# Shaping an antibody interface against mycoredoxin

Mycoredoxin is a small bacterial redox protein. The site considered here consists of two helical stretches and a neighbouring loop position, and the binder was an antibody Fv.

Target sequence: MSIASIDTYTPAAGSVTMFSTGWCGYCKRLKSQLDAQGIAYTEVNIEEVDGTAELVASVNGGNQTVPTLIFPDGSTATNPSAREVSERIG

Starting design: VH: EVQLVQSGAEVKKPGSSVKVSCKASGGSFSNYAYSWVRQAPGQGLEWMGVINLALGRTNYAQKFQGRVTITADESTSTAYMELSSLRSEDTAVYYCARGRSPKYLYDALAYWGQGTLVTVSS VL: NFMLTQPHSVSESPGKTVTISCTRSSGDIARPSVQWYQQRPGSAPTTVIYDDDERPSGVPDRFSGSIDSSSNSASLTISGLKTEDEADYYCQSLDTDLKQWVFGGGTKLTVL

Modelled complex:
């Protein structure tokens, strides 16, 4: 298994990478709000993609907390608001 | 700080159109959403549509699709709402309102104009 | 599409607490943001709560918002009621299918 890194999942300008699971309620809310705003995102399910649960844990003090986002500048946010996402991609 | 100043009251005949203006000051214009909300006498608030110039997006409530046109002029920092084929039930106060955050389309309505009374009578 | 149902009127005495409900008829109240607006007679609305529970600058902390997923509703709670709180209150949520804001029918708050 390769070690997942932030660089691997850093998105293009104007979009974000969202780590999620299929049952994450907060992820569903954030996706709905980003869809309504027309903000592009790539969803990565940490239960399906090897190494990504560990990556998420690495930026959350050992917890696999979702949603966790990576922004174009390589910074991360855990459970951000859609308003925060909009401001940070601009 | 941010202020929205609307054009004055209008009296219109059925079948005509009205165009209400909303001049913004005290901040950046093109990055924010501008919504139009109306309120008939003694009634509640009704959202009509939104524009955000920087996003290049304009959307209308289904009820007003085909009758409402929302535009904006960056050079004068002014948003416009035009409602056509007026009927007596279009008598209302028309408000413009600006969103809270840049790059957001469907945003909380943080700043409101004073309202423009449009009366439609024969 | 959906409706946001609010009580038509509520009343309570100065110093007491009132809660105004906003029940969403279909779809999940928790997924889009909920805003609350106050409108005093003769005035334009103002925002008292945005993003479910956030207060704009200048809004007293006796105003609070909450979401209850089990009843599919949002609530505005006003504690320490003052006579200046007498106003109409509207909730707002997004129809994500139609891409339009929906307002609740409004609640007249009387402070007696």
């Amino acid at each position: 298994m390769s070690i997942a890194s932030i660089d691997t999942y850093t998105p293009a300008a104007g979009s974000v990478t969202m780590f999620s699971t299929g049952w994450c309620g907060y992820c569903k809310r954030l996706k709905s709000q980003l869809d309504a705003q027309g903000i592009a995102y790539t969803e990565v399910n940490i239960e399906e993609v090897d190494g990504t649960a560990e990556l998420v844990a690495s930026v959350n003090g050992g917890n696999q907390t979702v949603p966790t986002l990576i922004f174009p500048d390589g910074s991360t946010a855990t459970n951000p608001s859609a308003r925060e996402v909009s401001e940070r991609i601009g | 700080e941010v202020q929205l100043v609307q054009s004055g009251a209008e009296v219109k005949k059925p079948g005509s159109s009205v165009k209400v203006s909303c001049k913004a000051s005290g901040g950046s214009f093109s990055n924010y959403a501008y919504s139009w909300v109306r309120q008939a006498p003694g009634q509640g608030l009704e959202w009509m549509g939104v524009i955000n110039l920087a996003l290049g997006r304009t959307n209308y409530a289904q009820k007003f699709q085909g009758r409402v046109t929302i535009t904006a002029d960056e050079s004068t920092s002014t948003a416009y709402m035009e409602l056509s084929s007026l009927r007596s039930e279009d008598t209302a106060v028309y408000y413009c309102a600006r969103g809270r955050s840049p790059k957001y389309l469907y945003d909380a309505l943080a700043y409101w104009g004073q309202g423009t009374l449009v009366t439609v009578s024969s | 599409n959906f409706m946001l149902t609010q009580p038509h009127s509520v009343s309570e005495s100065p110093g007491k607490t009132v809660t105004i409900s906003c029940t969403r008829s279909s779809g999940d109240i928790a997924r889009p943001s909920v805003q609350w607006y106050q409108q005093r007679p003769g005035s334009a609305p103002t925002t008292v709560i945005y993003d479910d529970d956030e207060r704009p600058s200048g809004v007293p902390d006796r105003f609070s918002g909450s979401i209850d997923s089990s009843s599919n509703s949002a609530s505005l709670t006003i504690s320490g009621l003052k006579t200046e709180d007498e106003a109409d209150y509207y909730c707002q949520s997004l129809d994500t299918d139609l891409k339009q804001w929906v307002f609740g029918g409004g609640t007249k708050l009387t402070v007696l």

All structures and outcomes were computed, and none was measured in an experiment. Numbering runs sequentially along each chain. Antibody residues are marked VH or VL, and unmarked residues are the target's. Each variant was built on and compared with the baseline, the best design up to that point.

## 1. VH Arg100Gly/Asp107Lys

In CDR-H3, VH Arg100 rested against Arg83 despite their shared charge, and VH Asp107 formed a salt bridge with the same arginine. Predicted affinity decreased sharply, and no reliable pose emerged. Turning an acidic partner into a lysine probably introduced repulsion, although the glycine may also have contributed.

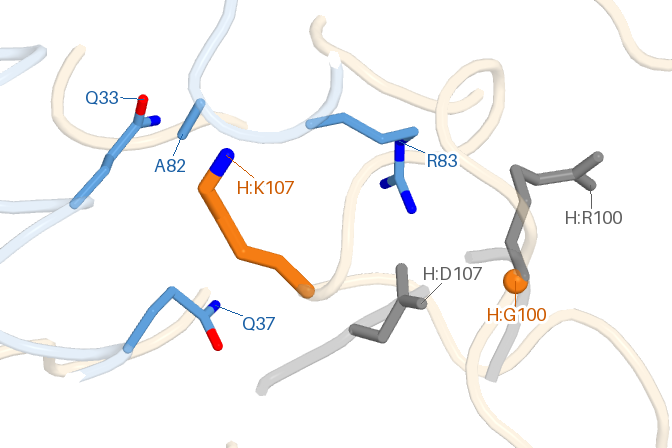
VH Arg100Gly/Asp107Lys overlaid on the baseline pose, with old side chains gray, new ones orange, and target residues Gln33, Gln37, Ala82 and Arg83 blue. In every panel, a dashed line is a polar contact in that particular model; the text goes by what most predictions agree on, which may be fewer bonds.

## 2. VH Asp107Tyr

This swap changed only VH Asp107, the salt-bridge partner of Arg83. The modelled interaction got much weaker, leaving the antibody's placement uncertain. Since a neutral ring was enough to do this, the position likely needs a negative charge, a compact side chain, or both.

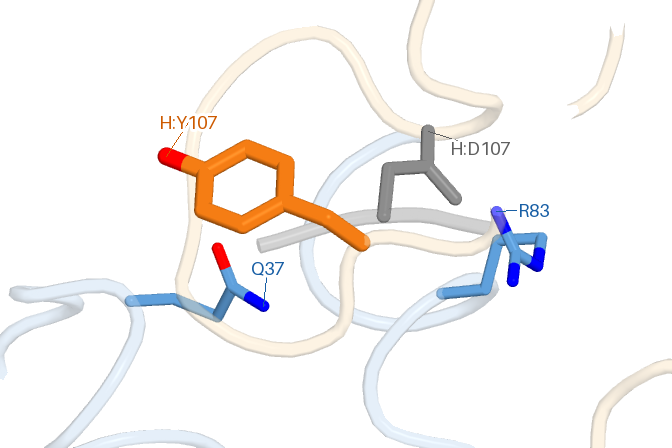
VH Asp107Tyr overlaid on the baseline pose near Gln37 and Arg83.

## 3. VH Tyr106Ser / VL Lys99His

The backbone of VH Tyr106 hydrogen-bonded to Gln37, while VL Lys99 in CDR-L3 lay against Ala36. Together the swaps caused a large decrease in predicted affinity. No dependable structure remained, so losing the aromatic ring and disturbing the Ala36 contact were both possible causes.

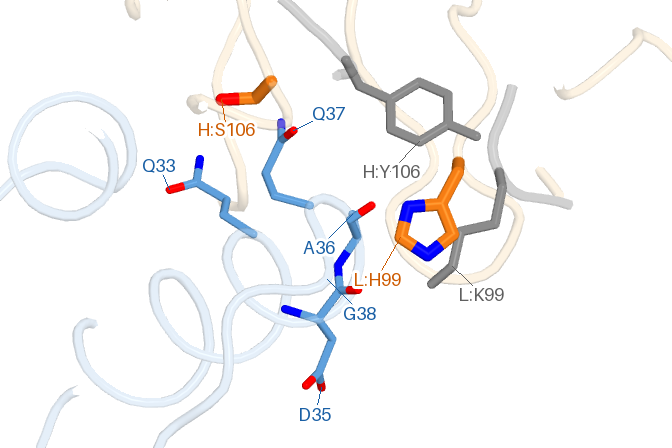
VH Tyr106Ser / VL Lys99His on the baseline pose near Gln33, Ala36 and Gln37.

## 4. VL Ala30Gln

VL Ala30 in CDR-L1 made a hydrogen bond to Arg29 through its backbone. With glutamine there, the modelled interaction became far weaker and the pose was unresolved. Glutamine has the same backbone, so that contact does not explain the loss; perhaps the loop needed a small residue to keep its shape.

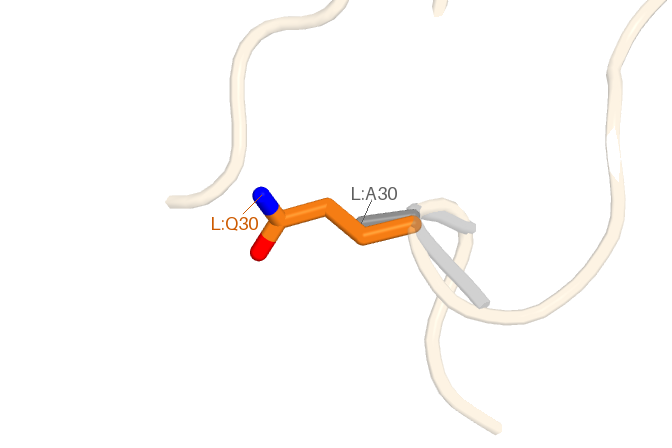
VL Ala30Gln on the baseline pose, with no target residue close enough to draw.

## 5. VH Ser101Phe

VH Ser101 hydrogen-bonded to Arg83 and Glu87 and also sat against Arg83. Predicted affinity fell steeply, and the complex could not be placed with confidence. Phenylalanine has no hydroxyl to offer these charged residues, and its ring was probably too bulky for the space.

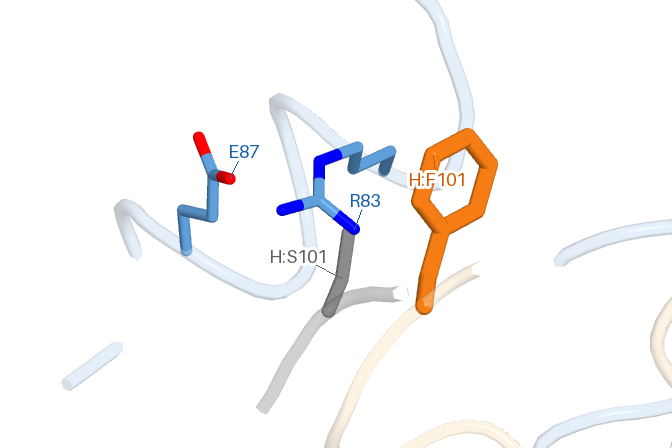
VH Ser101Phe beside Arg83 and Glu87.

## 6. VH Ser101Thr/Tyr106Phe / VL Tyr50Arg

VH Ser101 bonded to Arg83 and Glu87, the VH Tyr106 backbone bonded to Gln37, and the framework residue VL Tyr50 leaned on Arg83. Predicted affinity increased, and all three swaps entered the baseline.

VH Thr101 kept the Arg83 contacts but not the Glu87 bond, and VH Phe106 kept its backbone bond. VL Arg50 still touched Arg83, now placing like charges together. Elsewhere, VH Tyr104 gained a hydrogen bond to the Arg83 backbone, VH Arg100 lost contact with Arg83, and VH Lys103 lost its backbone bond to Ser86. CDR-H3 may have settled more favourably, but no single swap can take the credit.

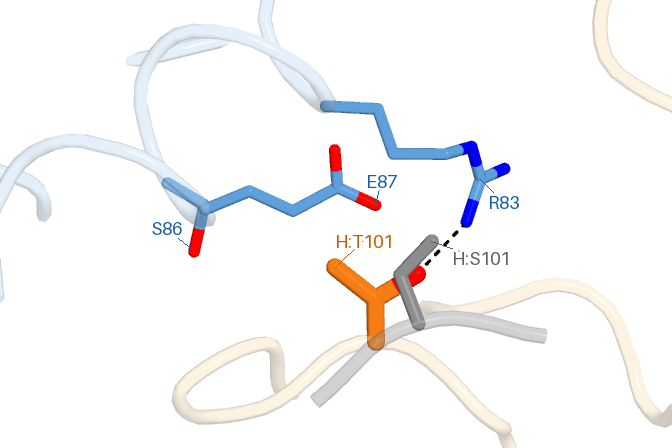
VH Ser101Thr with Arg83, Ser86 and Glu87.

## 7. VH Pro102Gln/Phe106Glu

Both residues bonded through their backbones, VH Pro102 to Ser86 and VH Phe106 to Gln37. The result was a much weaker modelled interaction with no trustworthy pose. Exchanging a hydrophobic ring for a charge may have unsettled the loop, though the proline swap was not tested separately.

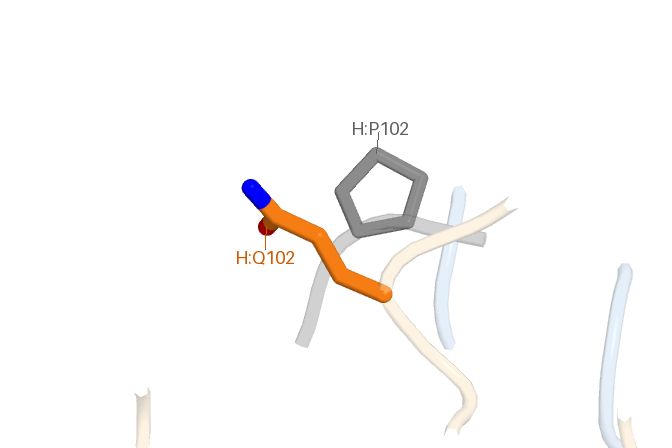
VH Pro102Gln on the baseline pose, with no target residue within drawing range.

## 8. VH Tyr104Trp/Phe106Asn / VL Thr96Phe

VH Tyr104 nestled among Gln37, Ala82, Arg83 and Ser86 and bonded to the Arg83 backbone. VH Phe106 held its backbone bond to Gln37, and VL Thr96 only grazed Ala36. Predicted affinity decreased greatly, and no clear binding arrangement was found. Tryptophan may have been too large to fit between the helices, but either accompanying swap could also have been responsible.

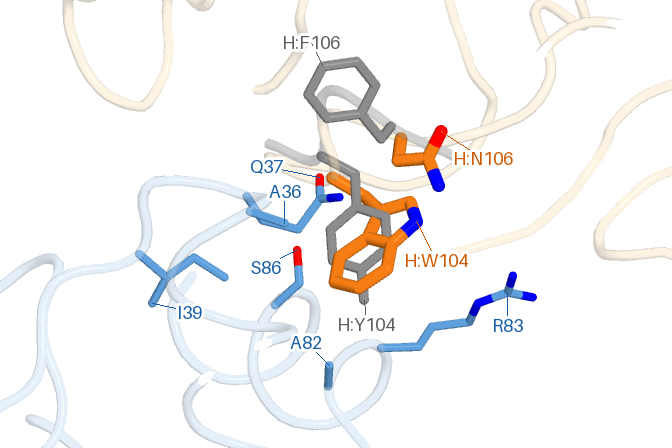
VH Tyr104Trp/Phe106Asn among Ala36, Gln37, Ile39, Ala82, Arg83 and Ser86.

## 9. VL Arg31Tyr

In CDR-L1, VL Arg31 lay against Lys28 and Arg29, with backbone hydrogen bonds to Arg29 and Gln33. The modelled interaction got stronger, and this variant became the baseline.

VL Tyr31 covered Lys28, Arg29 and Ser32. Its backbone bonds disappeared, as did that of VL Ala30, but VL Pro32 now touched Ser32 and Gln33 and bonded to Gln33 through its backbone. A neutral ring probably suited this basic patch better than another positive charge, since it can lie along lysine and arginine side chains without repulsion.

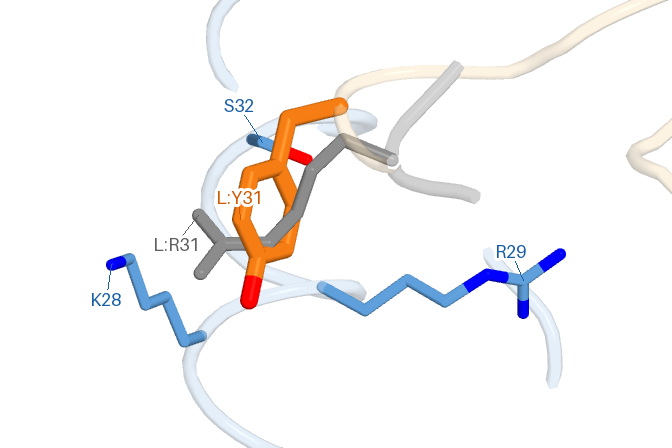
VL Arg31Tyr beside Lys28, Arg29 and Ser32.

## 10. VH Tyr104Asp

VH Tyr104 still contacted Gln37, Ala82, Arg83 and Ser86, and now bonded to the backbones of both Ala82 and Arg83. Aspartate brought a steep decrease in predicted affinity, with no credible pose. Its short side chain presumably could neither fill the space nor reach those backbone groups, whatever attraction it had for Arg83.

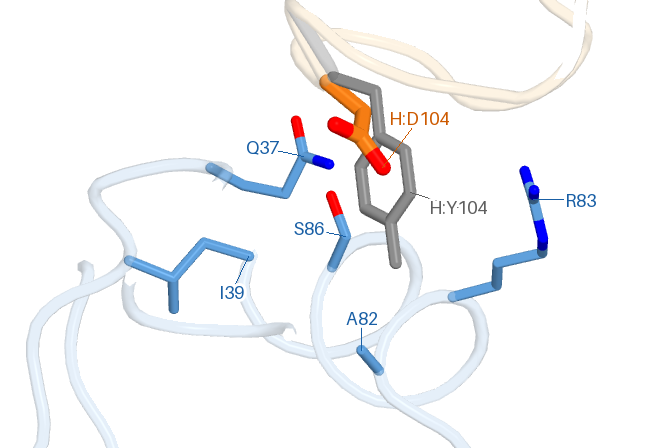
VH Tyr104Asp on the baseline pose among Gln37, Ile39, Ala82, Arg83 and Ser86.

## 11. VH Arg100Leu

In this baseline, VH Arg100 had no persistent contact with the target. Predicted affinity was essentially unchanged, and the arginine was retained. Leucine made no lasting contact either, suggesting that this side chain contributed little to the interface.

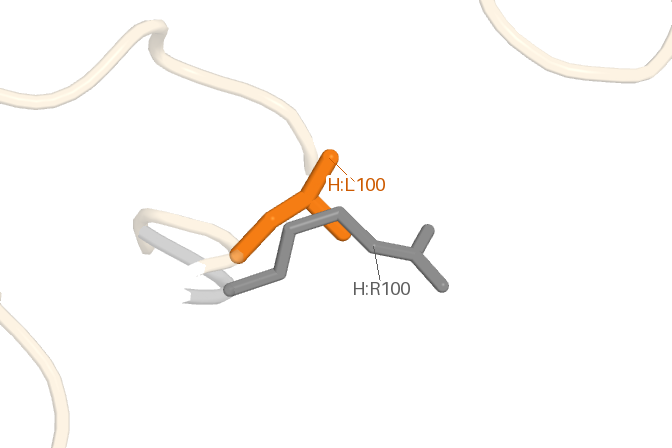
VH Arg100Leu, with no target residue near enough to show.

## 12. VH Thr101Ser/Lys103Pro / VL Tyr31Asp

VH Thr101 touched and bonded to Arg83, VH Lys103 touched Gly90 and bonded to its backbone, and VL Tyr31 covered Lys28, Arg29 and Ser32. The modelled interaction weakened severely, and the pose became uncertain. Serine had been tolerated in the starting design, so the likelier causes were proline constraining CDR-H3 or the loss of the CDR-L1 ring.

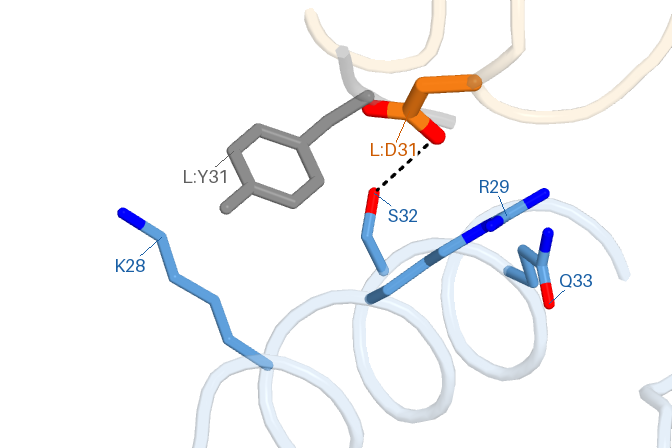
VL Tyr31Asp with Lys28, Arg29, Ser32 and Gln33.

## 13. VH Pro102Lys / VL Arg50Tyr

The VH Pro102 backbone bonded to Ser86, while VL Arg50 pressed against the likewise positive Arg83. This pair increased predicted affinity and was carried forward. VH Lys102 preserved the Ser86 bond, and VL Tyr50, the starting residue, met Arg83 without a competing charge. Relief of repulsion is a plausible reason, although the two effects were not separated.

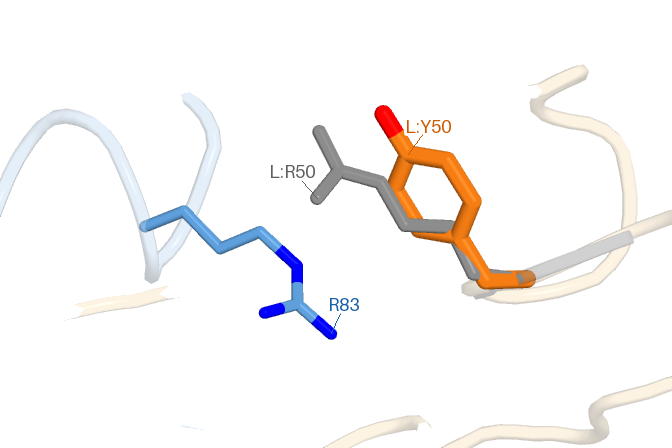
VL Arg50Tyr next to Arg83.

## 14. VH Phe106Ile

VH Phe106 contacted the target through its backbone bond to Gln37. Isoleucine made the modelled interaction much weaker. That bond survived and VH Thr101 gained contact with Glu87, but VH Lys102 lost its bond to Ser86 and VH Tyr104 lost both of its hydrogen bonds. The aromatic ring probably braced CDR-H3 in a way that a branched aliphatic side chain could not.

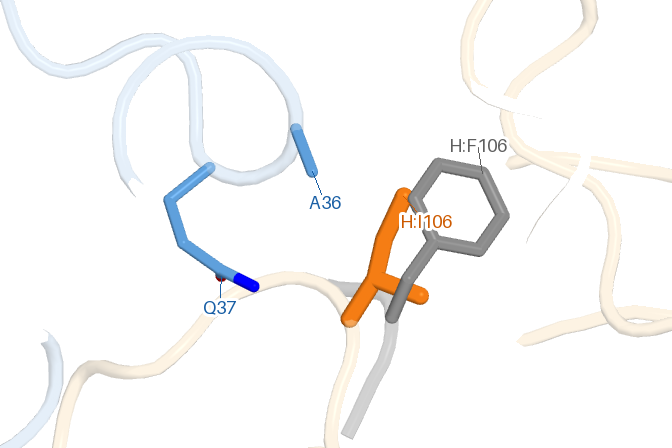
VH Phe106Ile near Ala36 and Gln37.

## 15. VH Ala108Gln

VH Ala108 in CDR-H3 made only glancing contact with Arg83. Predicted affinity decreased by a wide margin. Glutamine also just brushed Arg83, while the bond from VH Lys102 to Ser86 was lost. The longer side chain may have shifted the loop, but the contacts hardly explain so large an effect.

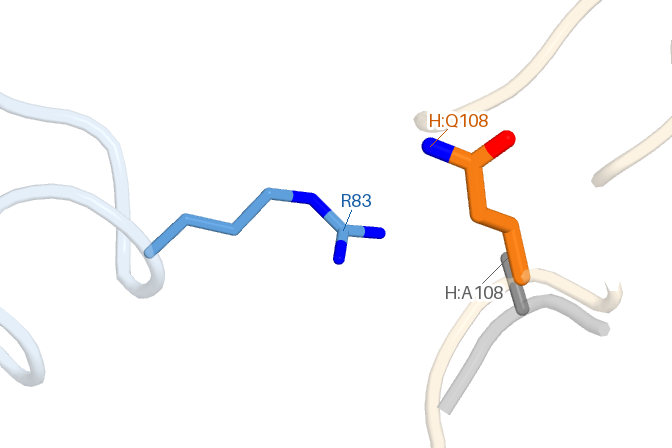
VH Ala108Gln beside Arg83.

## What mycoredoxin wants from a binder

Variant 13 was the best design, differing from the start by VH Ser101Thr/Pro102Lys/Tyr106Phe and VL Arg31Tyr. Its predicted affinity was far higher than the starting design's, and its interface was modelled with moderate confidence.

Final design: VH: EVQLVQSGAEVKKPGSSVKVSCKASGGSFSNYAYSWVRQAPGQGLEWMGVINLALGRTNYAQKFQGRVTITADESTSTAYMELSSLRSEDTAVYYCARGRTKKYLFDALAYWGQGTLVTVSS VL: NFMLTQPHSVSESPGKTVTISCTRSSGDIAYPSVQWYQQRPGSAPTTVIYDDDERPSGVPDRFSGSIDSSSNSASLTISGLKTEDEADYYCQSLDTDLKQWVFGGGTKLTVL

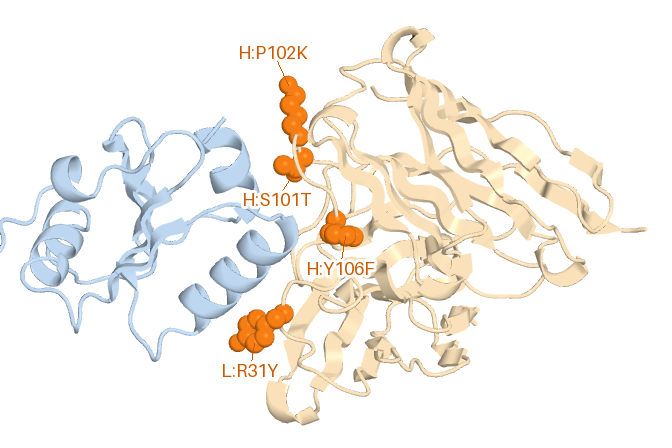
The final complex, with the target pale blue, the binder pale orange, and side chains that differ from the start as orange spheres.

The predictions favor surrounding Arg83 with complementary partners: acids at VH 107 and VL 51, a small hydroxyl-bearing residue at VH 101, and probably a neutral ring at VL 50. They also favor tyrosine at VH 104, spanning both helices, and an aromatic residue at VH 106, apparently supporting the loop whose backbone bonds to Gln37 and Ser86. At Lys28 and Arg29, the preferred arrangement has tyrosine at VL 31, with VL Pro32 against the same helix and VL Asp52 pairing with Arg29.

The same predictions argue against removing the acid at VH 107, giving up the rings at VH 104 or VH 106, and putting bulky residues at VH 101, VH 108 or VL 30. Even where only the backbone meets the target, the choice of side chain can greatly change predicted affinity.